The target was the nucleoid-associated protein Cla_0113 from Campylobacter lari.

Target sequence: MFENMDFSKMGELLTKAQEKANELEQEALKKEFSAKSGGGLVKVSANGKGEIIDINIDDSLLEDKESMQILLIAAINDVMKMVEQNKKSMASNLFSGMGVL

Starting minibinder sequence: SIFALFLDIIERNEDKFARAVVRDALEESGSESSVSSSEFESLVRFARRFARRAVRRNRRRLAQ

Predicted structure:
């Protein structure tokens, strides 16, 4: 019953991959990412889970609501790209580790 | 989630994943040098079907 042998091993592999992925999710929570816009007038920070943890806005923007909004959107979008890229890298490394087996 | 992205990668690389699984299974059983190319490809086809079912099952678990 070689079919059962092959399927059993693959099921075990995916279970272990899920366990390792859960560990990587916890590791990602400890990582922080930041992005700047407007030459540093806005800085946004997020953790690896994608939660925004800090926003810094230069006082010069307080009287320019439209510029503030544009620069916030840019910095937020950039930091979220960093978070997603980190998740993709972790998933890719997990897959590559399996390929070696 | 990282696991969901991992499953996406498996689906996009189903053939490579299946071949790695078959190769590892043959190495573990000591049969690696005794399997013809046609036998290997037959095993890969079985592994691909199993992989699709396993990925589908795991996606359902994530959706719960």
């Amino acid at each position: 019953m070689f079919e059962n042998m092959d399927f059993s091993k693959m099921g075990e592999l995916l279970t272990k991959a899920q366990e390792k992925a859960n560990e990587l999710e916890q590791e990602a929570l400890k990582k922080e990412f930041s992005a700047k816009s407007g030459g540093g007038l806005v800085k946004v920070s997020a953790n690896g889970k994608g939660e925004i943890i800090d926003i810094n806005i230069d006082d010069s923007l307080l009287e320019d609501k439209e510029s503030m909004q544009i620069l916030l959107i840019a910095a937020i979008n950039d930091v979220m790209k960093m978070v997603e890229q980190n998740k993709k890298s972790m998933a890719s490394n997990l897959f590559s580790g399996m390929g070696v087996l | 989630s990282i696991f969901a992205l991992f499953l996406d990668i498996i689906e996009r690389n189903e053939d490579k994943f299946a071949r790695a699984v078959v190769r590892d299974a043959l190495e573990e059983s000591g049969s690696e040098s005794s399997v013809s190319s046609s036998e290997f490809e037959s095993l890969v086809r079985f592994a691909r079907r199993f992989a699709r079912r396993a990925v589908r099952r795991n996606r359902r678990r994530l959706a719960q």

All structures and binding effects described here were computed, not measured, and may be mistaken.

## Design 1: position 28

The substitution of E to S at position 28, in the binder's second helix, was predicted to bind about as well as the starting design. The glutamate had formed a salt bridge with target K9, which the short, neutral serine hardly reached. That ion pair apparently contributed little, as is common where water competes for the charges. The starting design remained the incumbent, the best so far.

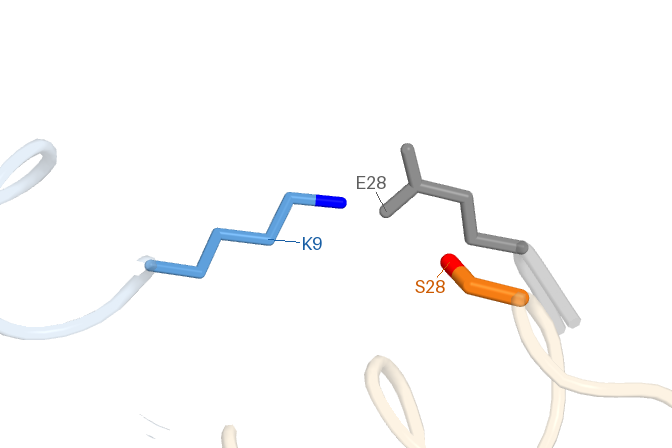
E to S at position 28 beside target K9, with the old side chain gray, the new one orange and the target residue blue. Throughout, dashed lines are the polar contacts of just the one model drawn; some don't hold up in repeat predictions, and the text doesn't count them.

## Design 2: position 20

If A to F at position 20 was introduced into helix 2, predicted binding improved. Alanine had only grazed target G99 and L101, whereas phenylalanine lay against G99 and V100 in the same loop. The ring probably covered nonpolar surface beyond a methyl group's reach, outweighing the contacts lost between binder F6 and target L14 and between binder F17 and target F95. This design became the incumbent.

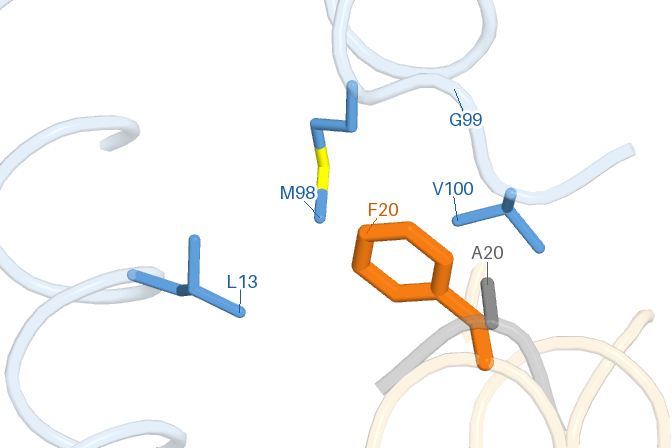
A to F at position 20, with target L13, M98, G99 and V100.

## Design 3: positions 9, 20 and 50

With I to Y at position 9, F to Y at position 20 and F to L at position 50, one in each helix, the modelled grip on the target loosened. Binder Y9 still met target A91, S92 and F95, and binder L50 still met F7 and M10. Binder Y20 shifted toward target L13 and hydrogen-bonded to the backbone of M98. Meanwhile, binder F3 lost target A21 and binder F6 lost M98, which may have cost more than the new bond returned. None of the substitutions was kept.

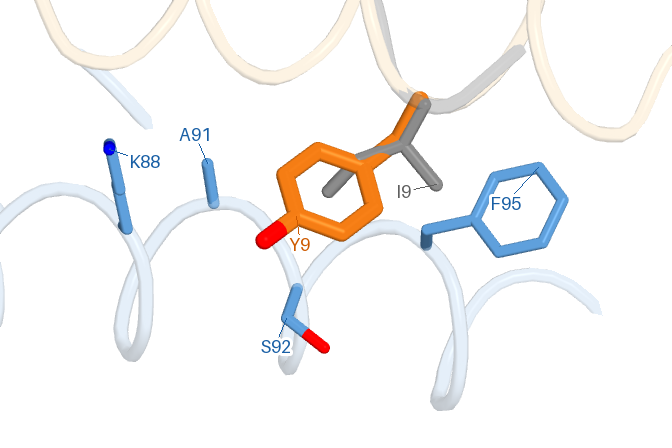
I to Y at position 9, with target K88, A91, S92 and F95.

## Design 4: positions 31 and 46

When introduced together, S to L at position 31 and F to R at position 46 improved predicted binding. In a binder loop, L31 reached target F2, where serine had made no lasting contact. In helix 3, F46 had rested against target E3, while arginine donated hydrogen bonds to the backbone of F2, E3 and M5. Binder L26 and V35 also gathered around target F2, suggesting that polar and hydrophobic contacts jointly held the target's N-terminus. Both substitutions were carried forward.

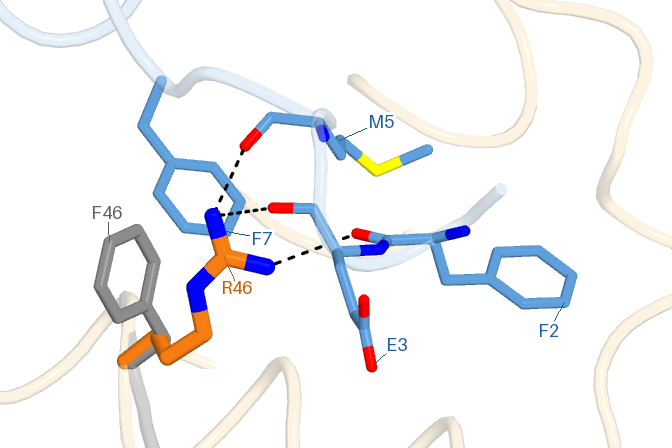
F to R at position 46, with target F2, E3, M5 and F7.

## Design 5: positions 5 and 21

Against the incumbent, L to A at position 5 with V to L at position 21 was predicted to be worse. Binder L5, in helix 1, had lain along target K87 and K88, whose long side chains offer nonpolar surface, and alanine scarcely reached them. In helix 2, the larger L21 kept target M10 but lost F7. Either loss could have been responsible, and the incumbent stood.

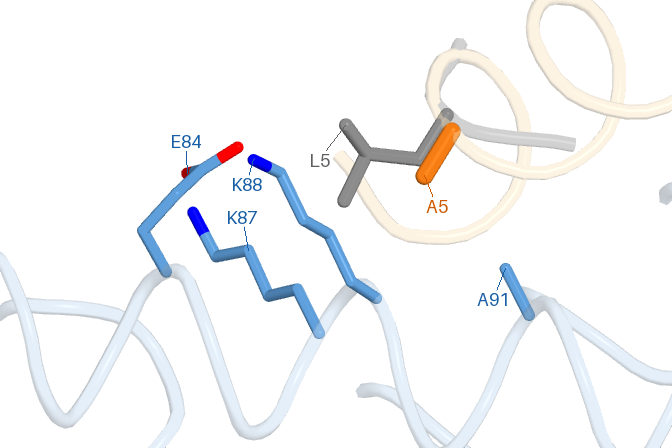
L to A at position 5, with target E84, K87, K88 and A91.

## Design 6: positions 2 and 6

If I to L at position 2 and F to Y at position 6 were introduced into helix 1, computed binding weakened greatly. Binder L2 retained all of isoleucine's partners. Binder Y6 stayed among target A17, L94, F95 and M98 but lost L14. Burying a hydroxyl in such oily surroundings is a plausible penalty, although the modest contact changes did not explain so large a drop or exclude a role for L2. Both substitutions were discarded.

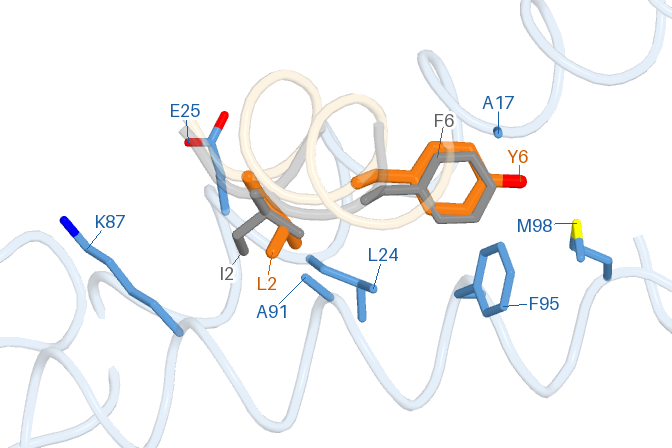
I to L at position 2 and F to Y at position 6, with target A17, L24, E25, K87, A91, F95 and M98.

## Design 7: position 46

With R to F at position 46 alone, the predicted grip loosened. The ring found target F7 but could not replace arginine's hydrogen bonds to the target backbone, and binder L26 and L31 both let go of target F2. This reversal isolated the value of R46, which may have held the target's N-terminus where the leucines could reach it. Arginine was retained.

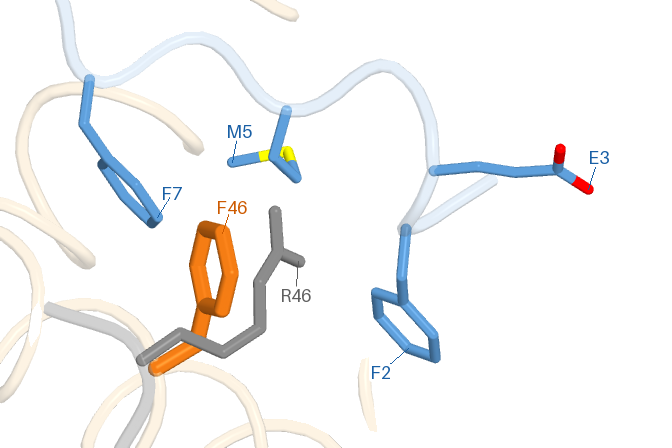
R to F at position 46, with target F2, E3, M5 and F7.

## Design 8: positions 5 and 9

When introduced into helix 1, L to W at position 5 and I to Y at position 9 probably impaired predicted binding. Both rings preserved the old contacts, while binder W5 added a hydrogen bond to target E84 and binder Y9 reached target K88. However, binder R12 now sat near K88, and repulsion between these positive charges may have offset the additions. The incumbent was unchanged.

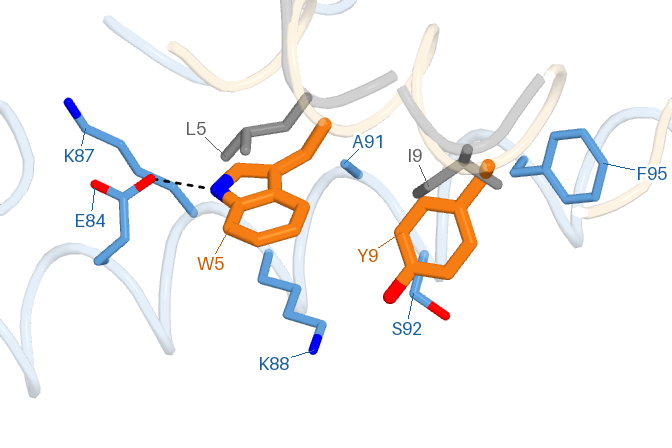
L to W at position 5 and I to Y at position 9, with target E84, K87, K88, A91, S92 and F95.

## Design 9: positions 3 and 43

The binder with F to L at position 3 and L to T at position 43 was a far weaker predicted hit than the incumbent. In helix 1, F3 had spanned target A17, Q18 and A21, and leucine no longer reached A17. In helix 3, T43 exchanged target F2 for F7, while nearby R46 lost its hydrogen bond to target M5. Smaller side chains thus seemed to disturb separate parts of the interface, in unknown proportions. Neither was kept.

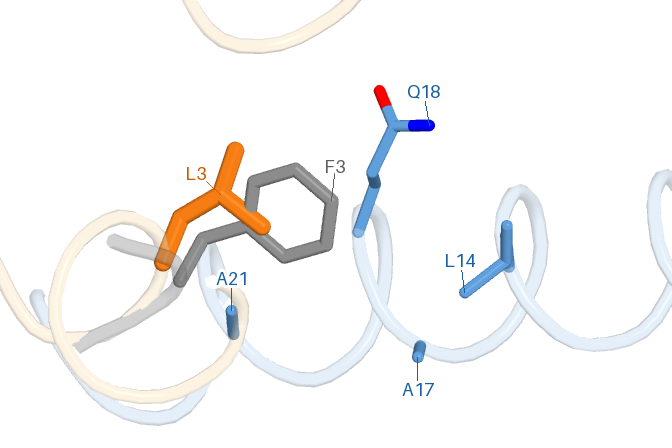
F to L at position 3, with target L14, A17, Q18 and A21.

## Design 10: positions 6, 31 and 46

Compared with the incumbent, the combination of F to L at position 6, L to S at position 31 and R to F at position 46 was computed to be worse. Binder L6 held target L94, F95 and M98 but no longer bridged to L14 and A17. Binder S31 released target F2, and F46 lacked the backbone hydrogen bonds. Because removing R46 was unfavorable by itself, the cost of the other substitutions remained uncertain. All were set aside.

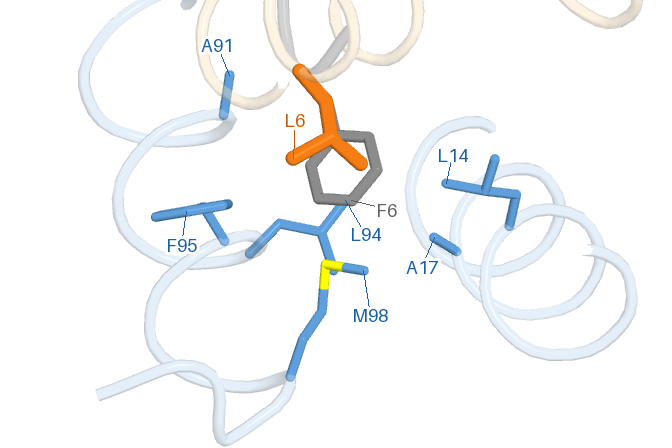
F to L at position 6, with target L14, A17, A91, L94, F95 and M98.

## Design 11: positions 5, 31 and 46

If L to A at position 5 accompanied L to S at position 31 and R to F at position 46, binding was expected to weaken. Binder A5 only brushed target K87 and A91. Arginine's hydrogen bonds disappeared again, and target F2 lost its contacts with binder positions 26, 31 and 35. A new salt bridge from binder D24 to target K9 evidently did not compensate, and the incumbent stayed.

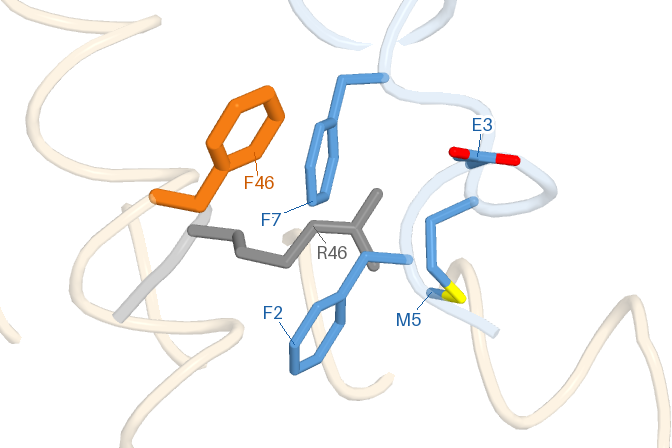
R to F at position 46, shown against target F2, E3, M5 and F7.

## Design 12: position 26

With L to V at position 26, in helix 2, the modelled grip neither tightened nor loosened appreciably. Leucine had touched target F2 and M5, and the shorter valine kept only M5. Binder L31, V35 and L43 still surrounded target F2, which perhaps made the missing contact dispensable. Leucine stayed in the incumbent.

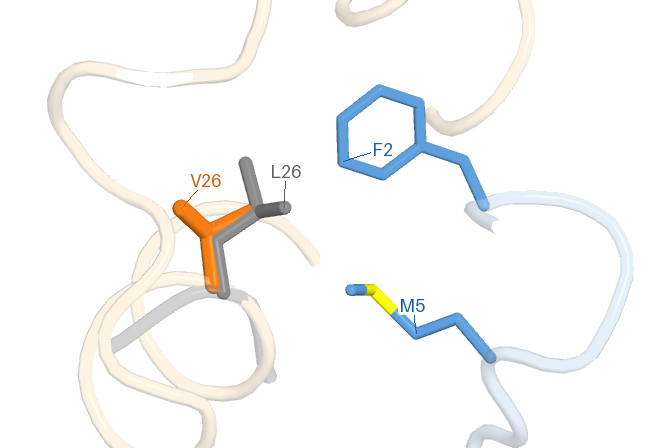
L to V at position 26, with target F2 and M5.

## Design 13: positions 9, 24 and 50

When introduced together, I to E at position 9, D to E at position 24 and F to A at position 50 improved computed binding. Binder E9 kept target S92 and F95 but lost A91, and binder A50 kept target M10 but lost F7. In helix 2, the longer E24 lay against target K9, where aspartate had lacked a steady partner. Binder R46 also settled against target F7, possibly using space vacated by the ring at position 50. No substitution could be credited alone, and all three entered the incumbent.

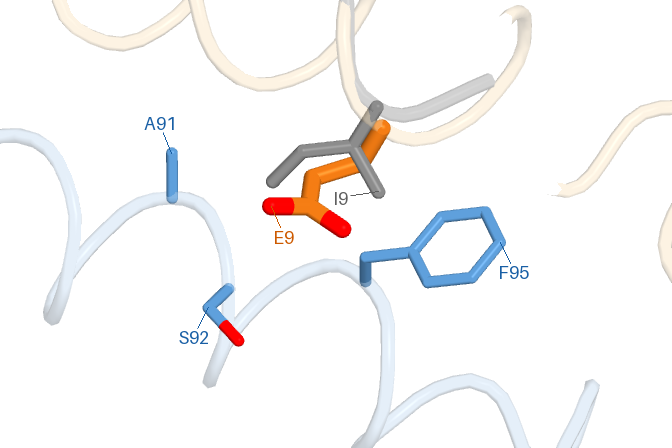
I to E at position 9, with target A91, S92 and F95.

## Design 14: positions 35 and 43

The binder with V to L at position 35 and L to Y at position 43 was predicted to be a weaker hit. In the binder's loop, V35 had touched target F2, but leucine made no stable target contact. Binder Y43 kept target F2 and M5 and added a hydrogen bond to the F2 backbone, while binder V22 lost target F7. The extra bulk may have fitted poorly around the target's N-terminus. Neither substitution was adopted.

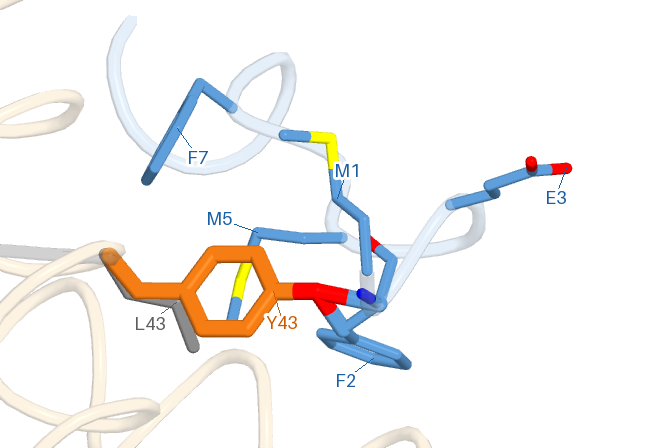
L to Y at position 43, with target M1, F2, E3, M5 and F7.

## Design 15: position 17

Measured against the incumbent in the predictions, F to W at position 17 was slightly better. This helix 2 side chain kept target M98 and V100 and exchanged M10 for L14, which binder F6 relinquished. Binder F20 and E24 both gained target L13. The broader indole probably filled this hydrophobic region a little better, with the trading of contacts limiting the benefit. W17 was carried forward.

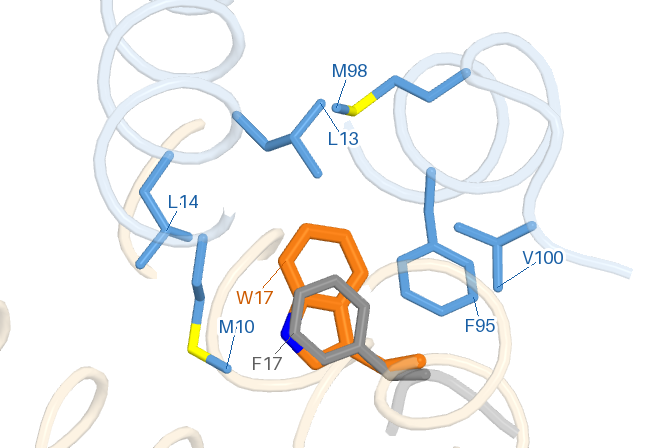
F to W at position 17, with target M10, L13, L14, F95, M98 and V100.

## Design 16: position 9

If E to I at position 9 was introduced, predicted binding stayed about the same. Isoleucine regained target A91 alongside S92 and F95, but glutamate's methylene groups apparently served as well. This suggested that the gain in design 13 had owed more to E24, A50 or both. The incumbent kept E9.

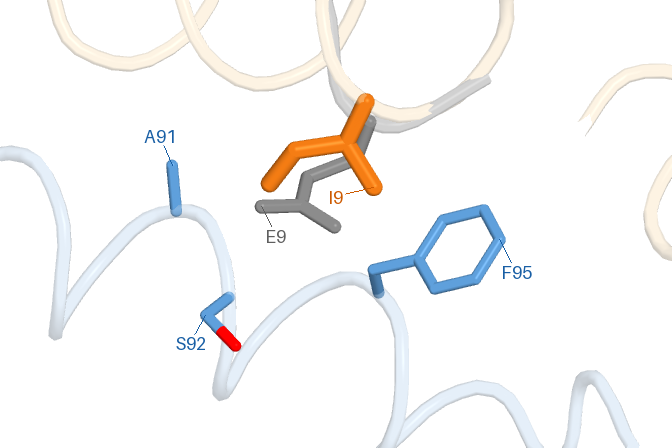
E to I at position 9, with target A91, S92 and F95.

## Design 17: positions 21, 46 and 54

With V to A at position 21, R to M at position 46 and A to D at position 54, the computed grip loosened. Binder A21 only skimmed target M10, against which valine had rested. Binder M46 touched target E3 but, like phenylalanine, had no side-chain donor for the target backbone. In helix 3, D54 brought a charge against the nonpolar target L14. Each was a plausible liability, and none was retained.

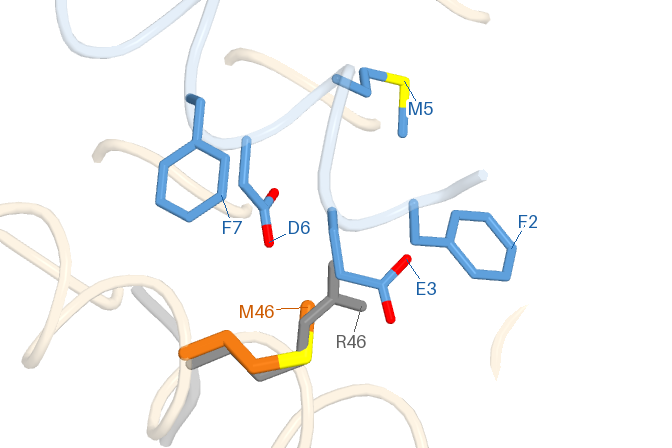
R to M at position 46, with target F2, E3, M5, D6 and F7.

## Design 18: positions 3, 9 and 13

When introduced together, F to H at position 3, E to Y at position 9 and N to M at position 13 severely impaired predicted binding. The smaller, more polar H3 lost target A17, as leucine had there. Binder Y9 touched only target F95, and M13, in a binder loop, left F95 for L101. Binder I2 and L5 also shed contacts, hinting that helix 1 sat less well, although no single cause was isolated. The incumbent stood.

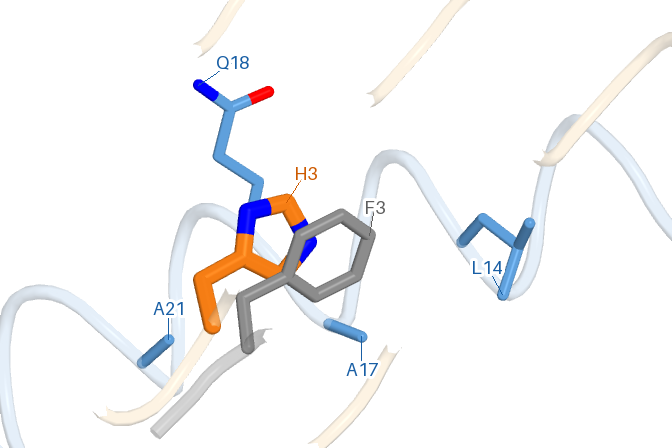
F to H at position 3, with target L14, A17, Q18 and A21.

## The resulting binder

Design 15 was the best overall and was predicted to bind far better than the start. It differed from the start by E9, W17, F20, E24, L31, R46 and A50.

Final sequence: SIFALFLDEIERNEDKWARFVVREALEESGLESSVSSSEFESLVRRARRAARRAVRRNRRRLAQ

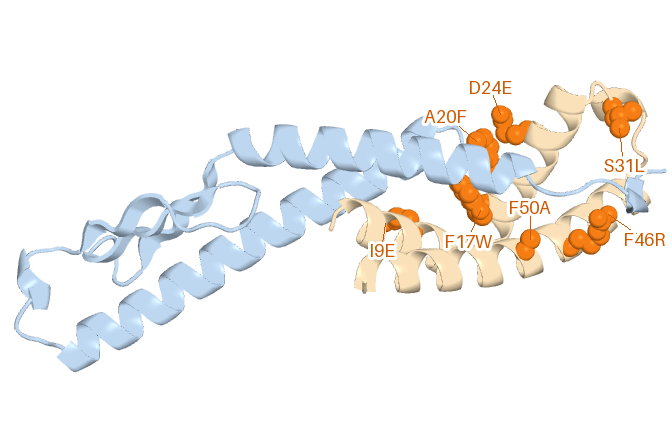
The whole final complex, with the target pale blue, the binder pale orange and the side chains that differ from the start as orange spheres.

## What the predictions favored

The predictions favored a largely hydrophobic binder face with a well-placed hydrogen-bond donor. Single substitutions gave the clearest support to arginine at position 46, bonding to the target's N-terminal backbone, and phenylalanine at position 20, covering target G99 and V100. Tryptophan at position 17 added a little. Evidence from combined substitutions favored keeping I2, F3, L5 and F6 of binder helix 1 against the target's helices, V21 against target M10, and the aliphatic L31, V35 and L43 around target F2. It also supported E24 together with a small residue at position 50.

Binder position 9 accepted isoleucine or glutamate, position 26 leucine or valine, and position 28 the loss of its salt bridge. The predictions argued most directly against giving up R46. With less certainty, they disfavored smaller residues at positions 3 and 5, tyrosine at positions 6 and 9, and threonine or tyrosine at position 43. An added hydrogen bond or salt bridge repeatedly failed to rescue predicted binding in designs that had lost nonpolar contacts elsewhere.